Q: How can a nanobody grip a surface where greasy and aromatic side chains lie among charged and polar ones? Covering the former shields them from water, but burying the latter is costly unless they find new partners. The target here is a GGDEF domain-containing protein from Ruminococcus gnavus, possibly just one domain of it.

Target sequence: MANTDFMTELKNRNSYETDRQNLDAKKKWNGLTVAVIDVNNLKLVNDRLGHAVGDDCIVNAARVLQSVESQKVTAYRYGGDEFILLLENYSEPEKLLVRVKEKFAKYGDK

Starting nanobody: EVKLVESGGGLVQPGGSLRLSCAASGRIKNLYYMGWYRQTPGKQRDLVAGITSSGRTKYGDSVKGRFTISRDNTKNTVYLQMNSLKPEDTAVYYCAALVFLDDFFNPETYWGQGTQVTVSS

Predicted starting complex, target first:
Amino acid sequence: MANTDFMTELKNRNSYETDRQNLDAKKKWNGLTVAVIDVNNLKLVNDRLGHAVGDDCIVNAARVLQSVESQKVTAYRYGGDEFILLLENYSEPEKLLVRVKEKFAKYGDK
Amino acid sequence: EVKLVESGGGLVQPGGSLRLSCAASGRIKNLYYMGWYRQTPGKQRDLVAGITSSGRTKYGDSVKGRFTISRDNTKNTVYLQMNSLKPEDTAVYYCAALVFLDDFFNPETYWGQGTQVTVSS
């Protein structure tokens, strides 16, 4: 079954690699979009404010990405501060990425 | 652009209490995290307590059970209630904040100027 990242509850790197291998084996290349998302300056946050604050940033980023998941959109935590969105047959990938950016801005607002 | 002002420090006897305040002002768009750190001469700043905008808290091991952090988001102010103070708590206490000014891709950290806490007979 799919492996999940304990901290964020997103699918992990192994799950992404497995899902990509399955898509490759089925030759489902059409309509596939892969977006790589980094949390900028996480090392600076960790160094200055501590790892607990950095971890909280990661969890919040994961919640935003989780909120846009669907049958066509899967989110993964690929590394410490790296996330992947895998879009299968999604008609307007750019509009989704704009919505994700807006959700990140609003999530911390207040 | 963001200014942090600490208050409430001072001299107190062992076993006493103090309440520190830190008010954030200026261009505050997303005040995600506020925390208290303390430093003695020659040492690194140590986490005392931190609180996120959602209310999640974290405490340094040496202050658990004695210190309580709280936050008033309407005033952009964080408080540190310090009880059962010990001489080892003597330090300069700094307020810190993590703010997202433009978007989540560019977080910024801010520090106050510090307030002295001295626990002595």
């Amino acid at each position: 079954m799919a492996n999940t990242d304990f901290m964020t509850e997103l699918k992990n790197r192994n799950s992404y690699e497995t899902d990509r291998q399955n898509l490759d084996a089925k030759k489902k290349w059409n309509g596939l979009t892969v977006a790589v998302i980094d949390v900028n300056n996480l090392k600076l946050v960790n160094d200055r404010l501590g790892h607990a604050v950095g971890d909280d940033c990661i969890v919040n980023a994961a919640r935003v990405l989780q909120s846009v998941e669907s049958q066509k959109v899967t989110a993964y935590r690929y590394g410490g501060d790296e996330f992947i969105l895998l879009l299968e047959n999604y008609s307007e990938p750019e509009k989704l990425l704009v919505r994700v950016k807006e959700k990140f801005a609003k999530y911390g607002d207040k | 652009e963001v200014k942090l002002v600490e208050s409430g420090g001072g001299l107190v006897q062992p076993g006493g209490s103090l309440r520190l305040s830190c008010a954030a002002s200026g261009r505050i768009k997303n005040l995600y995290y506020m925390g208290w750190y303390r430093q003695t001469p020659g040492k690194q700043r140590d986490l005392v307590a931190g609180i996120t905008s959602s209310g999640r808290t974290k405490y340094g091991d040496s202050v658990k059970g004695r210190f309580t952090i709280s936050r008033d988001n309407t005033k952009n102010t964080v408080y540190l209630q310090m009880n059962s103070l010990k001489p080892e708590d003597t330090a300069v206490y700094y307020c810190a904040a993590l703010v997202f000014l433009d978007d989540f891709f560019n977080p910024e950290t801010y520090w106050g100027q510090g307030t002295q806490v001295t626990v002595s007979s």

A: Substitutions in the binder let us explore that, with each mutant made from the running best and compared with it. All structures and shifts in binding are computed, and none has been checked by experiment. Numbering runs sequentially along each chain, with no antibody scheme, and residues belong to the binder unless marked as the target's.

Q: What does Ala96Phe + Phe104Arg do?

A: Predicted binding is reduced. Both positions are in CDR3, where Ala96 grazes target Leu49 and Phe104 rests against target Lys101 and Phe104. The mutant cannot be placed reliably, so its contacts are unknown. Either added bulk or a charge in place of a hydrophobic ring could be responsible.

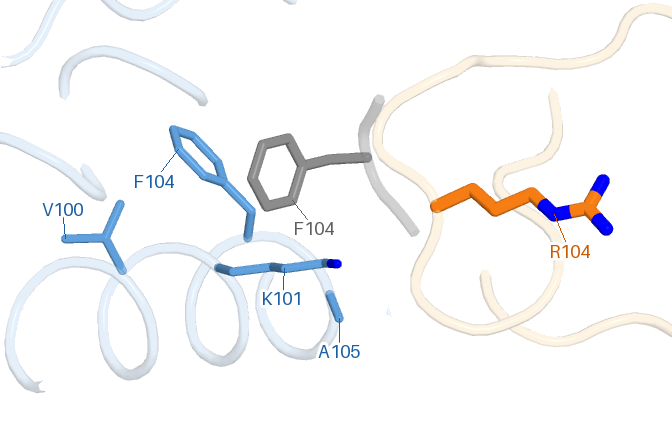
Phe104Arg, overlaid on the earlier pose, with the old side chain gray, the new one orange, and target Val100, Lys101, Phe104 and Ala105 blue. These views use one predicted model apiece and draw its polar contacts as dashes; a bond that most other predictions lack is treated as absent in the text.

Q: How about Tyr33Leu + Asp103Pro?

A: It ranks lower. Tyr33 in CDR1 covers target Leu49 and Val53, while Asp103 in CDR3 only brushes target Lys101. No dependable pose emerges. Leucine may cover that hydrophobic patch less well, or proline may restrict the loop.

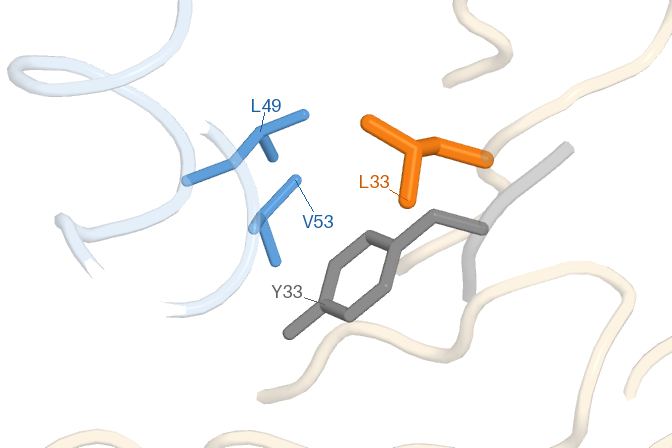
Tyr33Leu beside target Leu49 and Val53.

Q: And Leu98His?

A: Computed binding goes down. Leu98 in CDR3 sits against target Val45 and Leu49. The mutant's placement is uncertain, but a polar ring is plausibly a poor partner for these aliphatic side chains.

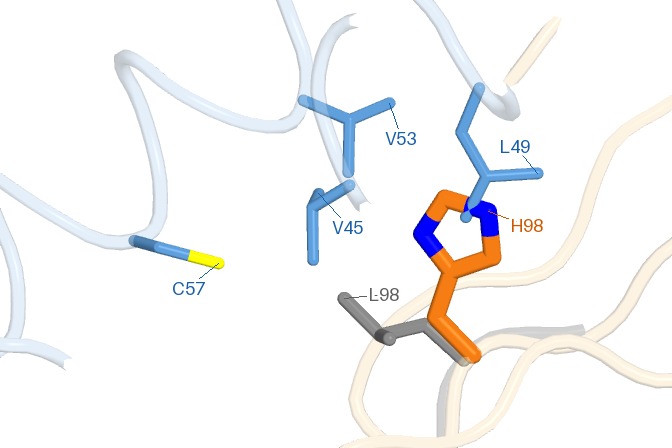
Leu98His, overlaid on the earlier pose, with target Val45, Leu49, Val53 and Cys57.

Q: What happens with Asn106Arg?

A: Predicted binding is essentially unchanged. Asn106 in CDR3 hardly reaches target Asn41, and arginine finds no lasting partner, suggesting that neither adds much directly. The starting design remains the running best.

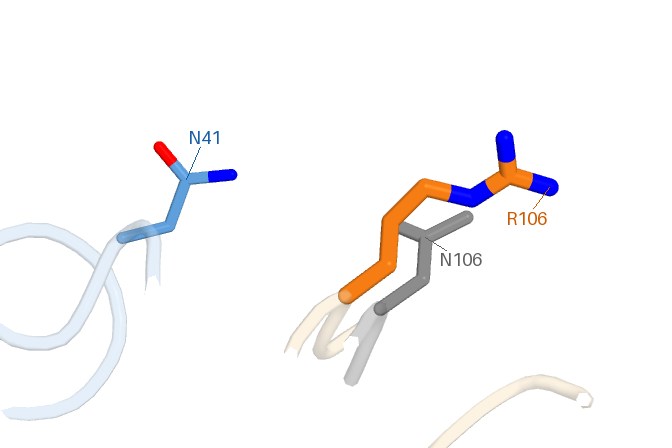
Asn106Arg near target Asn41.

Q: What about Phe104Tyr + Phe105Tyr?

A: The mutant ranks about level and is not kept. Tyr104 retains the packing against target Lys101 and Phe104. Its CDR3 neighbor at 105 trades a backbone hydrogen bond to target Asn40 for packing against target Phe104. In this setting, the added hydroxyls seem tolerated.

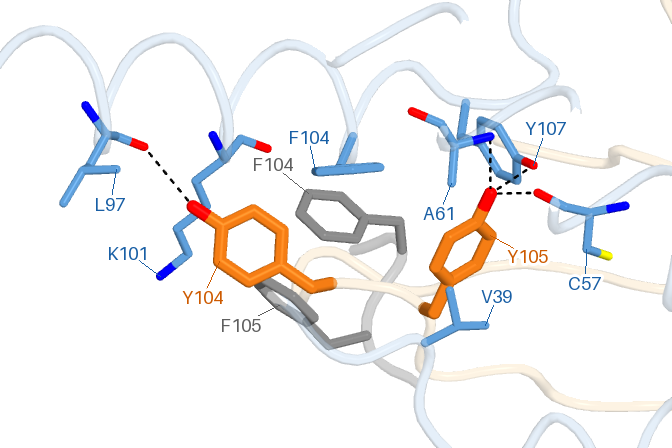
Phe104Tyr + Phe105Tyr among target Val39, Cys57, Lys101, Phe104 and Tyr107.

Q: How does Tyr32Met + Leu98Ser fare?

A: Predicted affinity decreases. Tyr32 in CDR1 hydrogen-bonds to target Asp56 and Asn60 and lies against target Cys57. Methionine lacks its hydroxyl, while serine offers far less hydrophobic surface to target Val45 and Leu49 than leucine does. Either loss could matter, and there is no trustworthy pose to inspect.

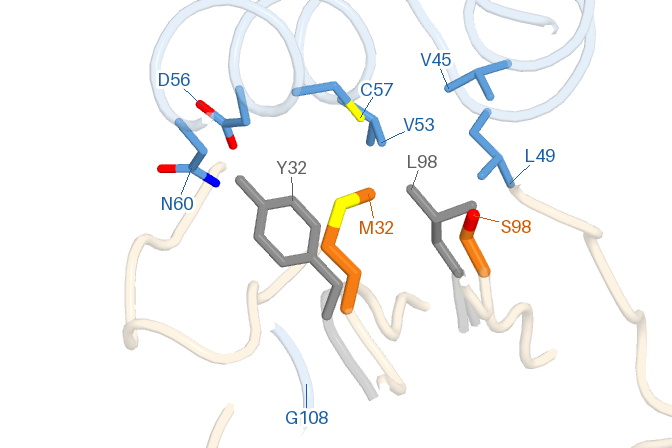
Tyr32Met + Leu98Ser with target Val45, Leu49, Asp56, Cys57 and Asn60.

Q: What comes of Asn30Arg + Asp103Gly?

A: Predicted binding is improved, making this the running best. Asn30 in CDR1 only skims target Ala105 and Gly108, whereas Arg30 packs against target Ala105 and hydrogen-bonds to the backbone of target Phe104, Ala105 and Tyr107. Arginine's reach and hydrogen-bond donors suit the exposed carbonyls at a helix end. Position 103 shifts its faint contact from target Lys101 to target Phe104 and Ala105. Glycine may also help by freeing the loop, so the credit cannot be assigned.

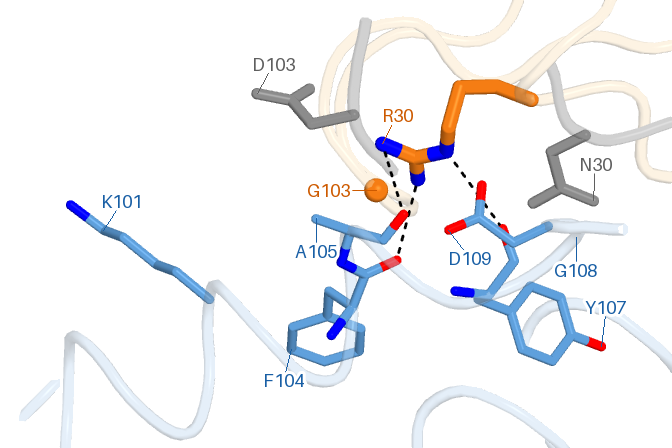
Asn30Arg + Asp103Gly with target Lys101, Phe104, Ala105, Tyr107 and Gly108.

Q: What does Ala96Phe do alone?

A: Computed binding goes down sharply. Alanine only just meets target Leu49, yet with phenylalanine the complex has no reliable arrangement. A light contact need not mean spare room: the base of CDR3 may be too tight for a ring.

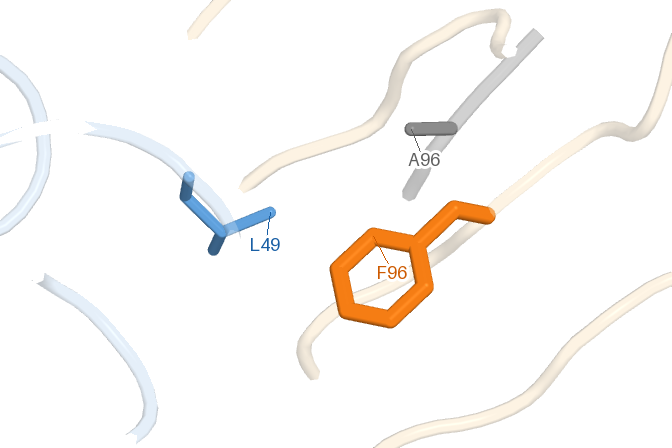
Ala96Phe beside target Leu49.

Q: And Tyr32His?

A: It ranks higher and becomes the running best. Tyr32 hydrogen-bonds to target Asp56 and Asn60 and leans on target Cys57 and Tyr107. His32 keeps the bond to target Asn60, and both packs against and hydrogen-bonds to target Tyr107. In CDR3, Phe100 gains contact with target Tyr107, and Phe104 gains packing with target Leu42 and a backbone-to-backbone bond with target Phe104, although Leu98 loses target Leu49. The smaller ring may let CDR3 settle differently.

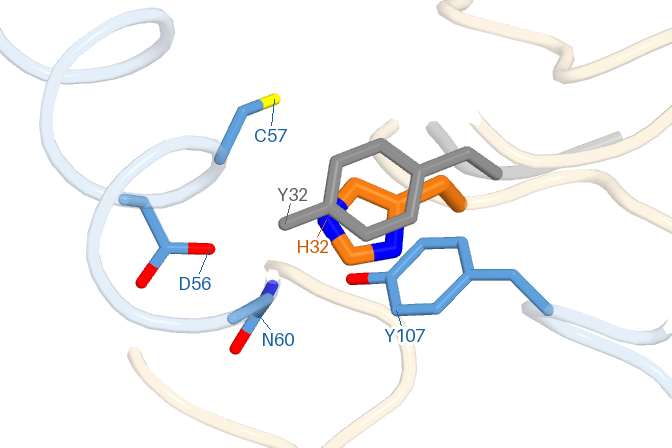
Tyr32His with target Asp56, Cys57, Asn60 and Tyr107.

Q: What is the result of Lys58Leu + Thr109Val?

A: Predicted affinity increases, and both substitutions join the running best. In CDR2, Leu58 touches target Ala52 as lysine does, but without a charge. In CDR3, Val109 keeps threonine's packing against target Arg48 and Leu49, giving up the hydrogen bond to that arginine and contact with target Leu44. Leu98 regains target Leu49, while Phe105 loses a backbone bond to target Asn41. A better hydrophobic match at either position could explain the gain.

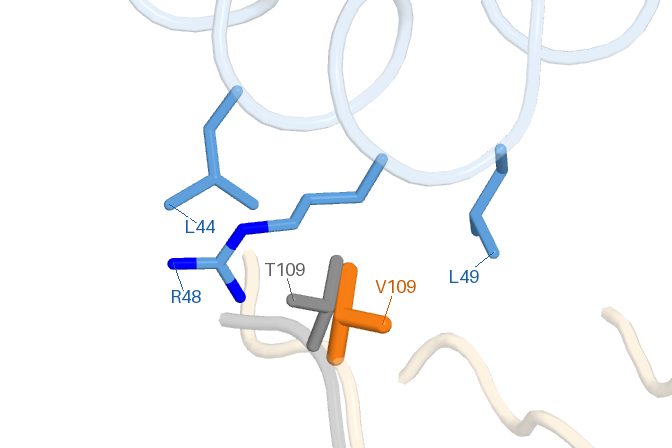
Thr109Val with target Leu44, Arg48 and Leu49.

Q: How about Leu58Lys + Phe105Tyr?

A: This ranks far lower. Lys58 still meets target Ala52, but the ring at 105 leaves target Val39, Asn41 and Phe104 for target Asn40. Arg30 gains contact with target Ala105 but loses its packing against target Gly108 and a salt bridge to target Asp109, both present in the running best. Phe100 loses target Tyr107. The hydroxyl, tolerated earlier, may fit this arrangement poorly, though the restored lysine could share the blame.

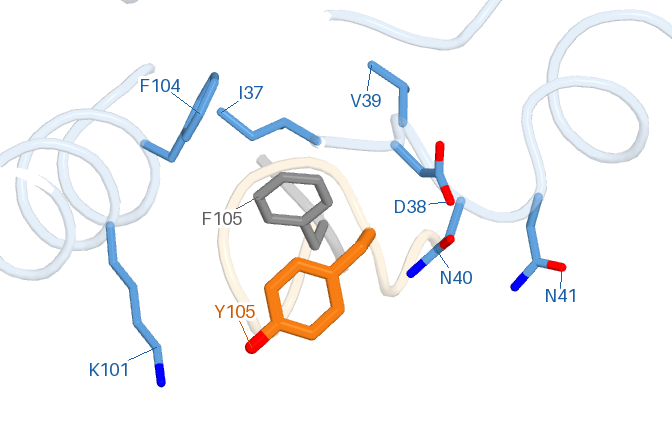
Phe105Tyr with target Val39, Asn40, Asn41 and Phe104.

Q: What does Arg56Asn + Asn106His do?

A: Predicted binding is reduced. Arg56 in CDR2 forms a salt bridge with target Asp56, which asparagine replaces with a hydrogen bond. His106 has no stable contact in place of the faint one with target Asn41. Arg30 also loses target Gly108 and Asp109, and Phe100 loses target Tyr107. The missing charge pair at 56 is a plausible cause, but it is not isolated.

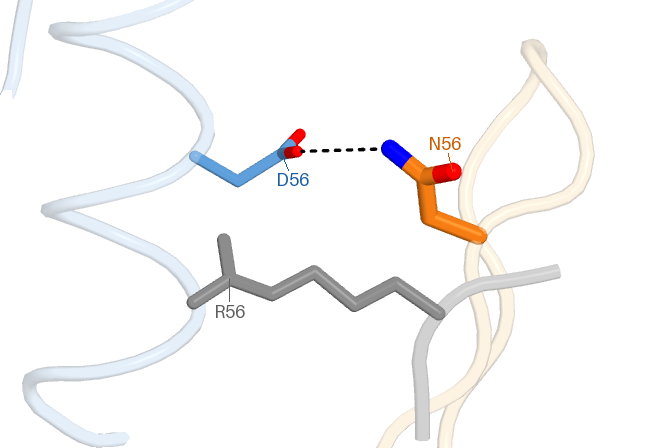
Arg56Asn opposite target Asp56.

Q: And Phe100Leu + Gly103Ala?

A: Predicted affinity decreases greatly. Phe100 lies against target Cys57 and Tyr107, whereas leucine holds no steady contact. Ala103 packs against target Lys101 and Ala105, where glycine merely skims the surface. Phe104 gains target Lys101 but loses target Val39, Leu42 and its backbone bond to target Asn41. Removing the ring or adding the methyl may unseat the loop.

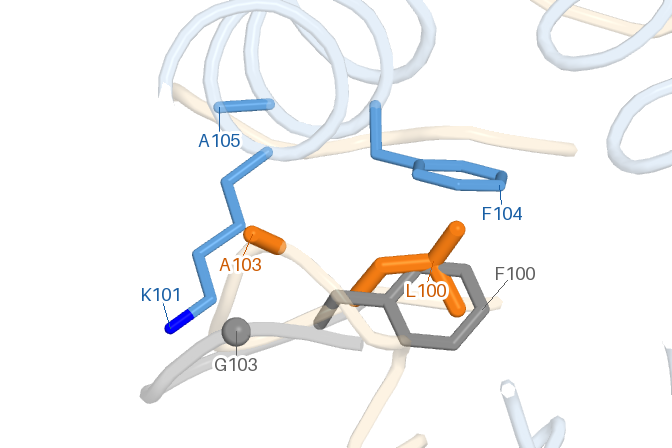
Phe100Leu + Gly103Ala, with the old binder overlaid on the new pose, near target Lys101, Phe104 and Ala105.

Q: What happens with Phe104Tyr + Phe105Ile?

A: Computed binding goes down steeply. In the running best, Phe104 nestles among target Val39, Leu42, Cys57, Ala61, Phe104 and Tyr107. Tyr104 hydrogen-bonds to the backbone of target Asp56 and Cys57 but loses target Val39, Asn41 and Leu42. Ile105 exchanges phenylalanine's contacts for packing and a backbone bond with target Asn40, and Phe100 again loses target Tyr107. The new hydrogen bonds apparently fail to repay the lost hydrophobic fit.

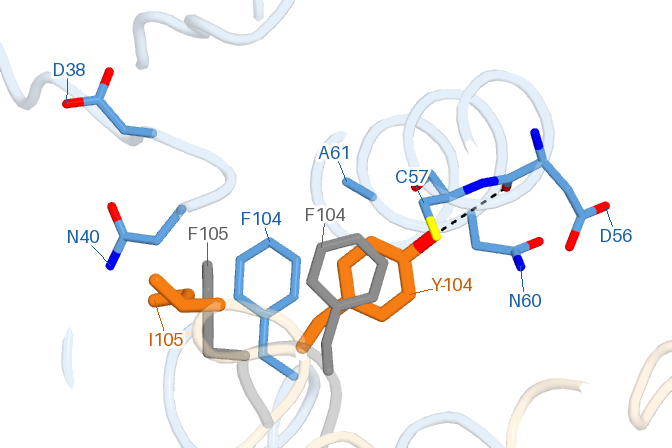
Phe104Tyr + Phe105Ile with target Asn40, Asp56, Cys57, Asn60, Ala61 and Phe104.

Q: How does Asp102Met + Phe104Lys fare?

A: It ranks much lower. Asp102 in CDR3 scarcely touches target Ala105, while Phe104 fills the hydrophobic pocket just described. The mutant has no convincing pose. Burying lysine's charge there would probably be costly, though methionine may contribute too.

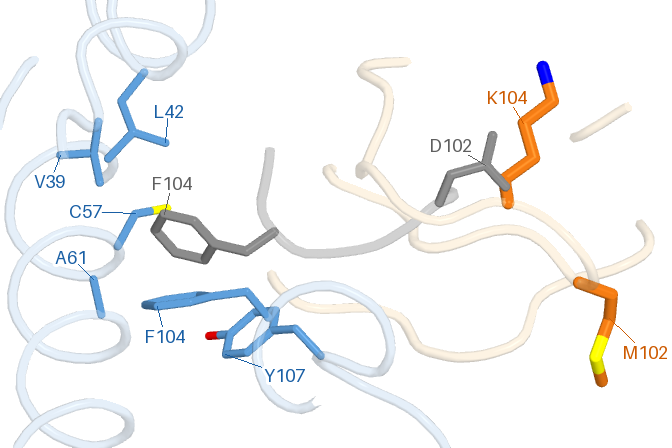
Asp102Met + Phe104Lys, overlaid on the earlier pose, with target Val39, Leu42, Cys57, Ala61, Phe104 and Tyr107.

Q: What about Phe100Asn + Phe105Met?

A: Predicted binding is greatly reduced. Asn100 keeps none of the ring's packing against target Cys57 and Tyr107. Met105 still reaches target Val39 and Phe104 and adds a backbone bond to target Asn40. Despite some new contacts elsewhere, binder Phe104 loses target Val39, Asn41 and Leu42. The same loss accompanies leucine at 100, suggesting that Phe100 helps seat Phe104, although neither mutant tests this alone.

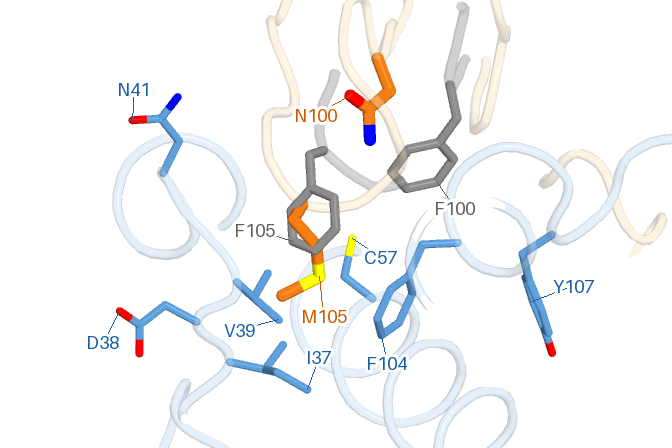
Phe100Asn + Phe105Met with target Val39, Asn41, Cys57, Phe104 and Tyr107.

Q: And Asn106Tyr?

A: Predicted affinity decreases. Asparagine's light touch on target Asn41 gives way to no persistent contact, so the local picture does not explain the result. Arg30 loses target Gly108 and Asp109, and Phe100 loses target Tyr107, hinting at an indirect effect.

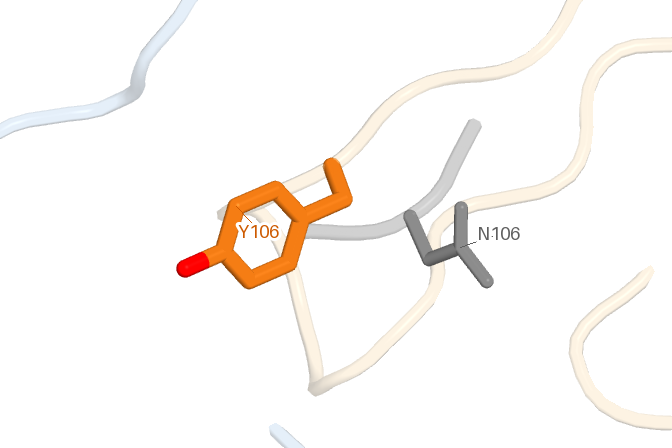
Asn106Tyr, with no target residue close enough to draw.

Q: What comes of Ala96Glu + Phe105Tyr?

A: Computed binding goes down markedly. Ala96 borders target Leu49 and Phe105 rests on target Val39, Asn41 and Phe104, but their replacements cannot be placed with confidence. Glutamate, like phenylalanine, may be too large at 96, and the tyrosine may carry its own cost.

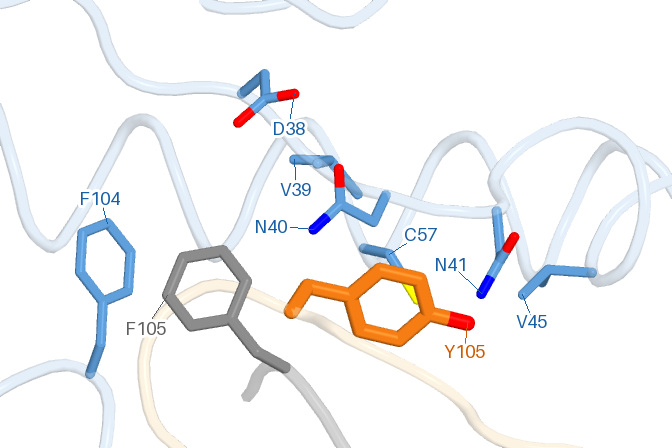
Phe105Tyr with target Val39, Asn40, Asn41, Val45 and Phe104.

Q: What does Leu98Trp do?

A: The mutant ranks far lower. Leucine fits against target Val45 and Leu49, while tryptophan yields no credible pose. Taken with histidine and the paired serine substitution, this suggests that size and shape matter here as well as hydrophobicity.

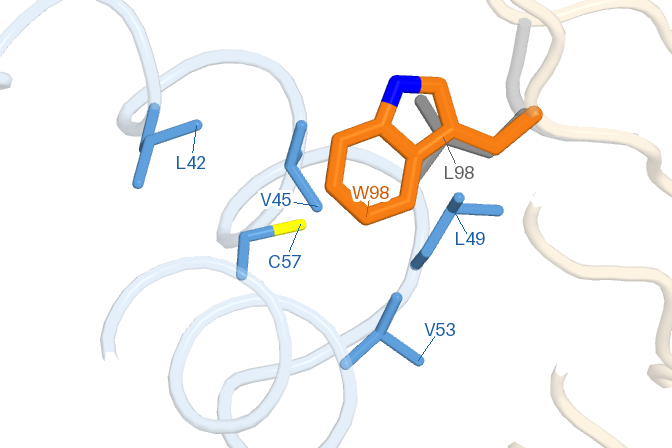
Leu98Trp, overlaid on the earlier pose, with target Leu42, Val45, Leu49, Val53 and Cys57.

Q: Which design is best overall?

A: The one carrying Asn30Arg + Tyr32His + Lys58Leu + Asp103Gly + Thr109Val. It ranks far higher than the start, with moderate confidence in its predicted interface.

Final sequence: EVKLVESGGGLVQPGGSLRLSCAASGRIKRLHYMGWYRQTPGKQRDLVAGITSSGRTLYGDSVKGRFTISRDNTKNTVYLQMNSLKPEDTAVYYCAALVFLDGFFNPEVYWGQGTQVTVSS

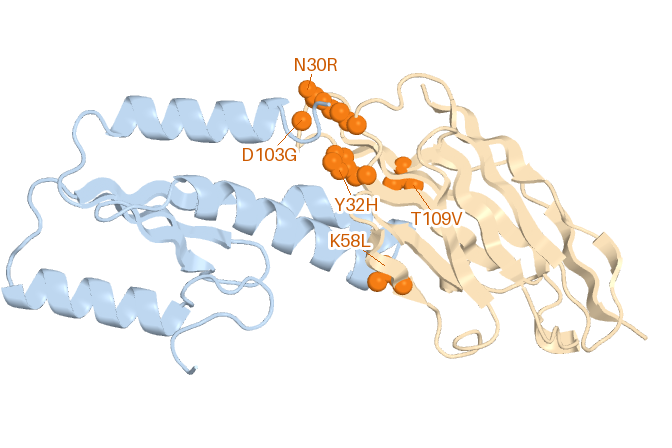
The whole final complex, with the target pale blue, the binder pale orange, and side chains that differ from the start as orange spheres.

Q: So what does this target want from a binder?

A: The predictions favor a hydrophobic center built on CDR3. Phe104 fills the pocket lined by target Val39, Leu42, Cys57, Ala61, Phe104 and Tyr107, flanked by the rings of binder Phe100 and Phe105. Another patch, around target Val45 and Leu49, is covered by a medium-sized Leu98, together with Tyr33, Pro107, Val109 and framework Tyr37 and Trp111.

Around these, they favor arginine at 30 for the target's helix end and Asp109, arginine at 56 for target Asp56, and nonpolar leucine at 58 for target Ala52. Flexible glycine appears to suit 103, although the evidence for these positions comes from paired substitutions. Histidine at 32 improves predicted binding by itself, perhaps indirectly, since it is not among the final design's main contacts.

They disfavor larger residues at 96, polar or oversized ones at 98, and tyrosine at 106. Paired substitutions also argue against charge at 104 and, once CDR3 is seated, against trading its phenylalanines for smaller or more polar side chains, even when new hydrogen bonds form.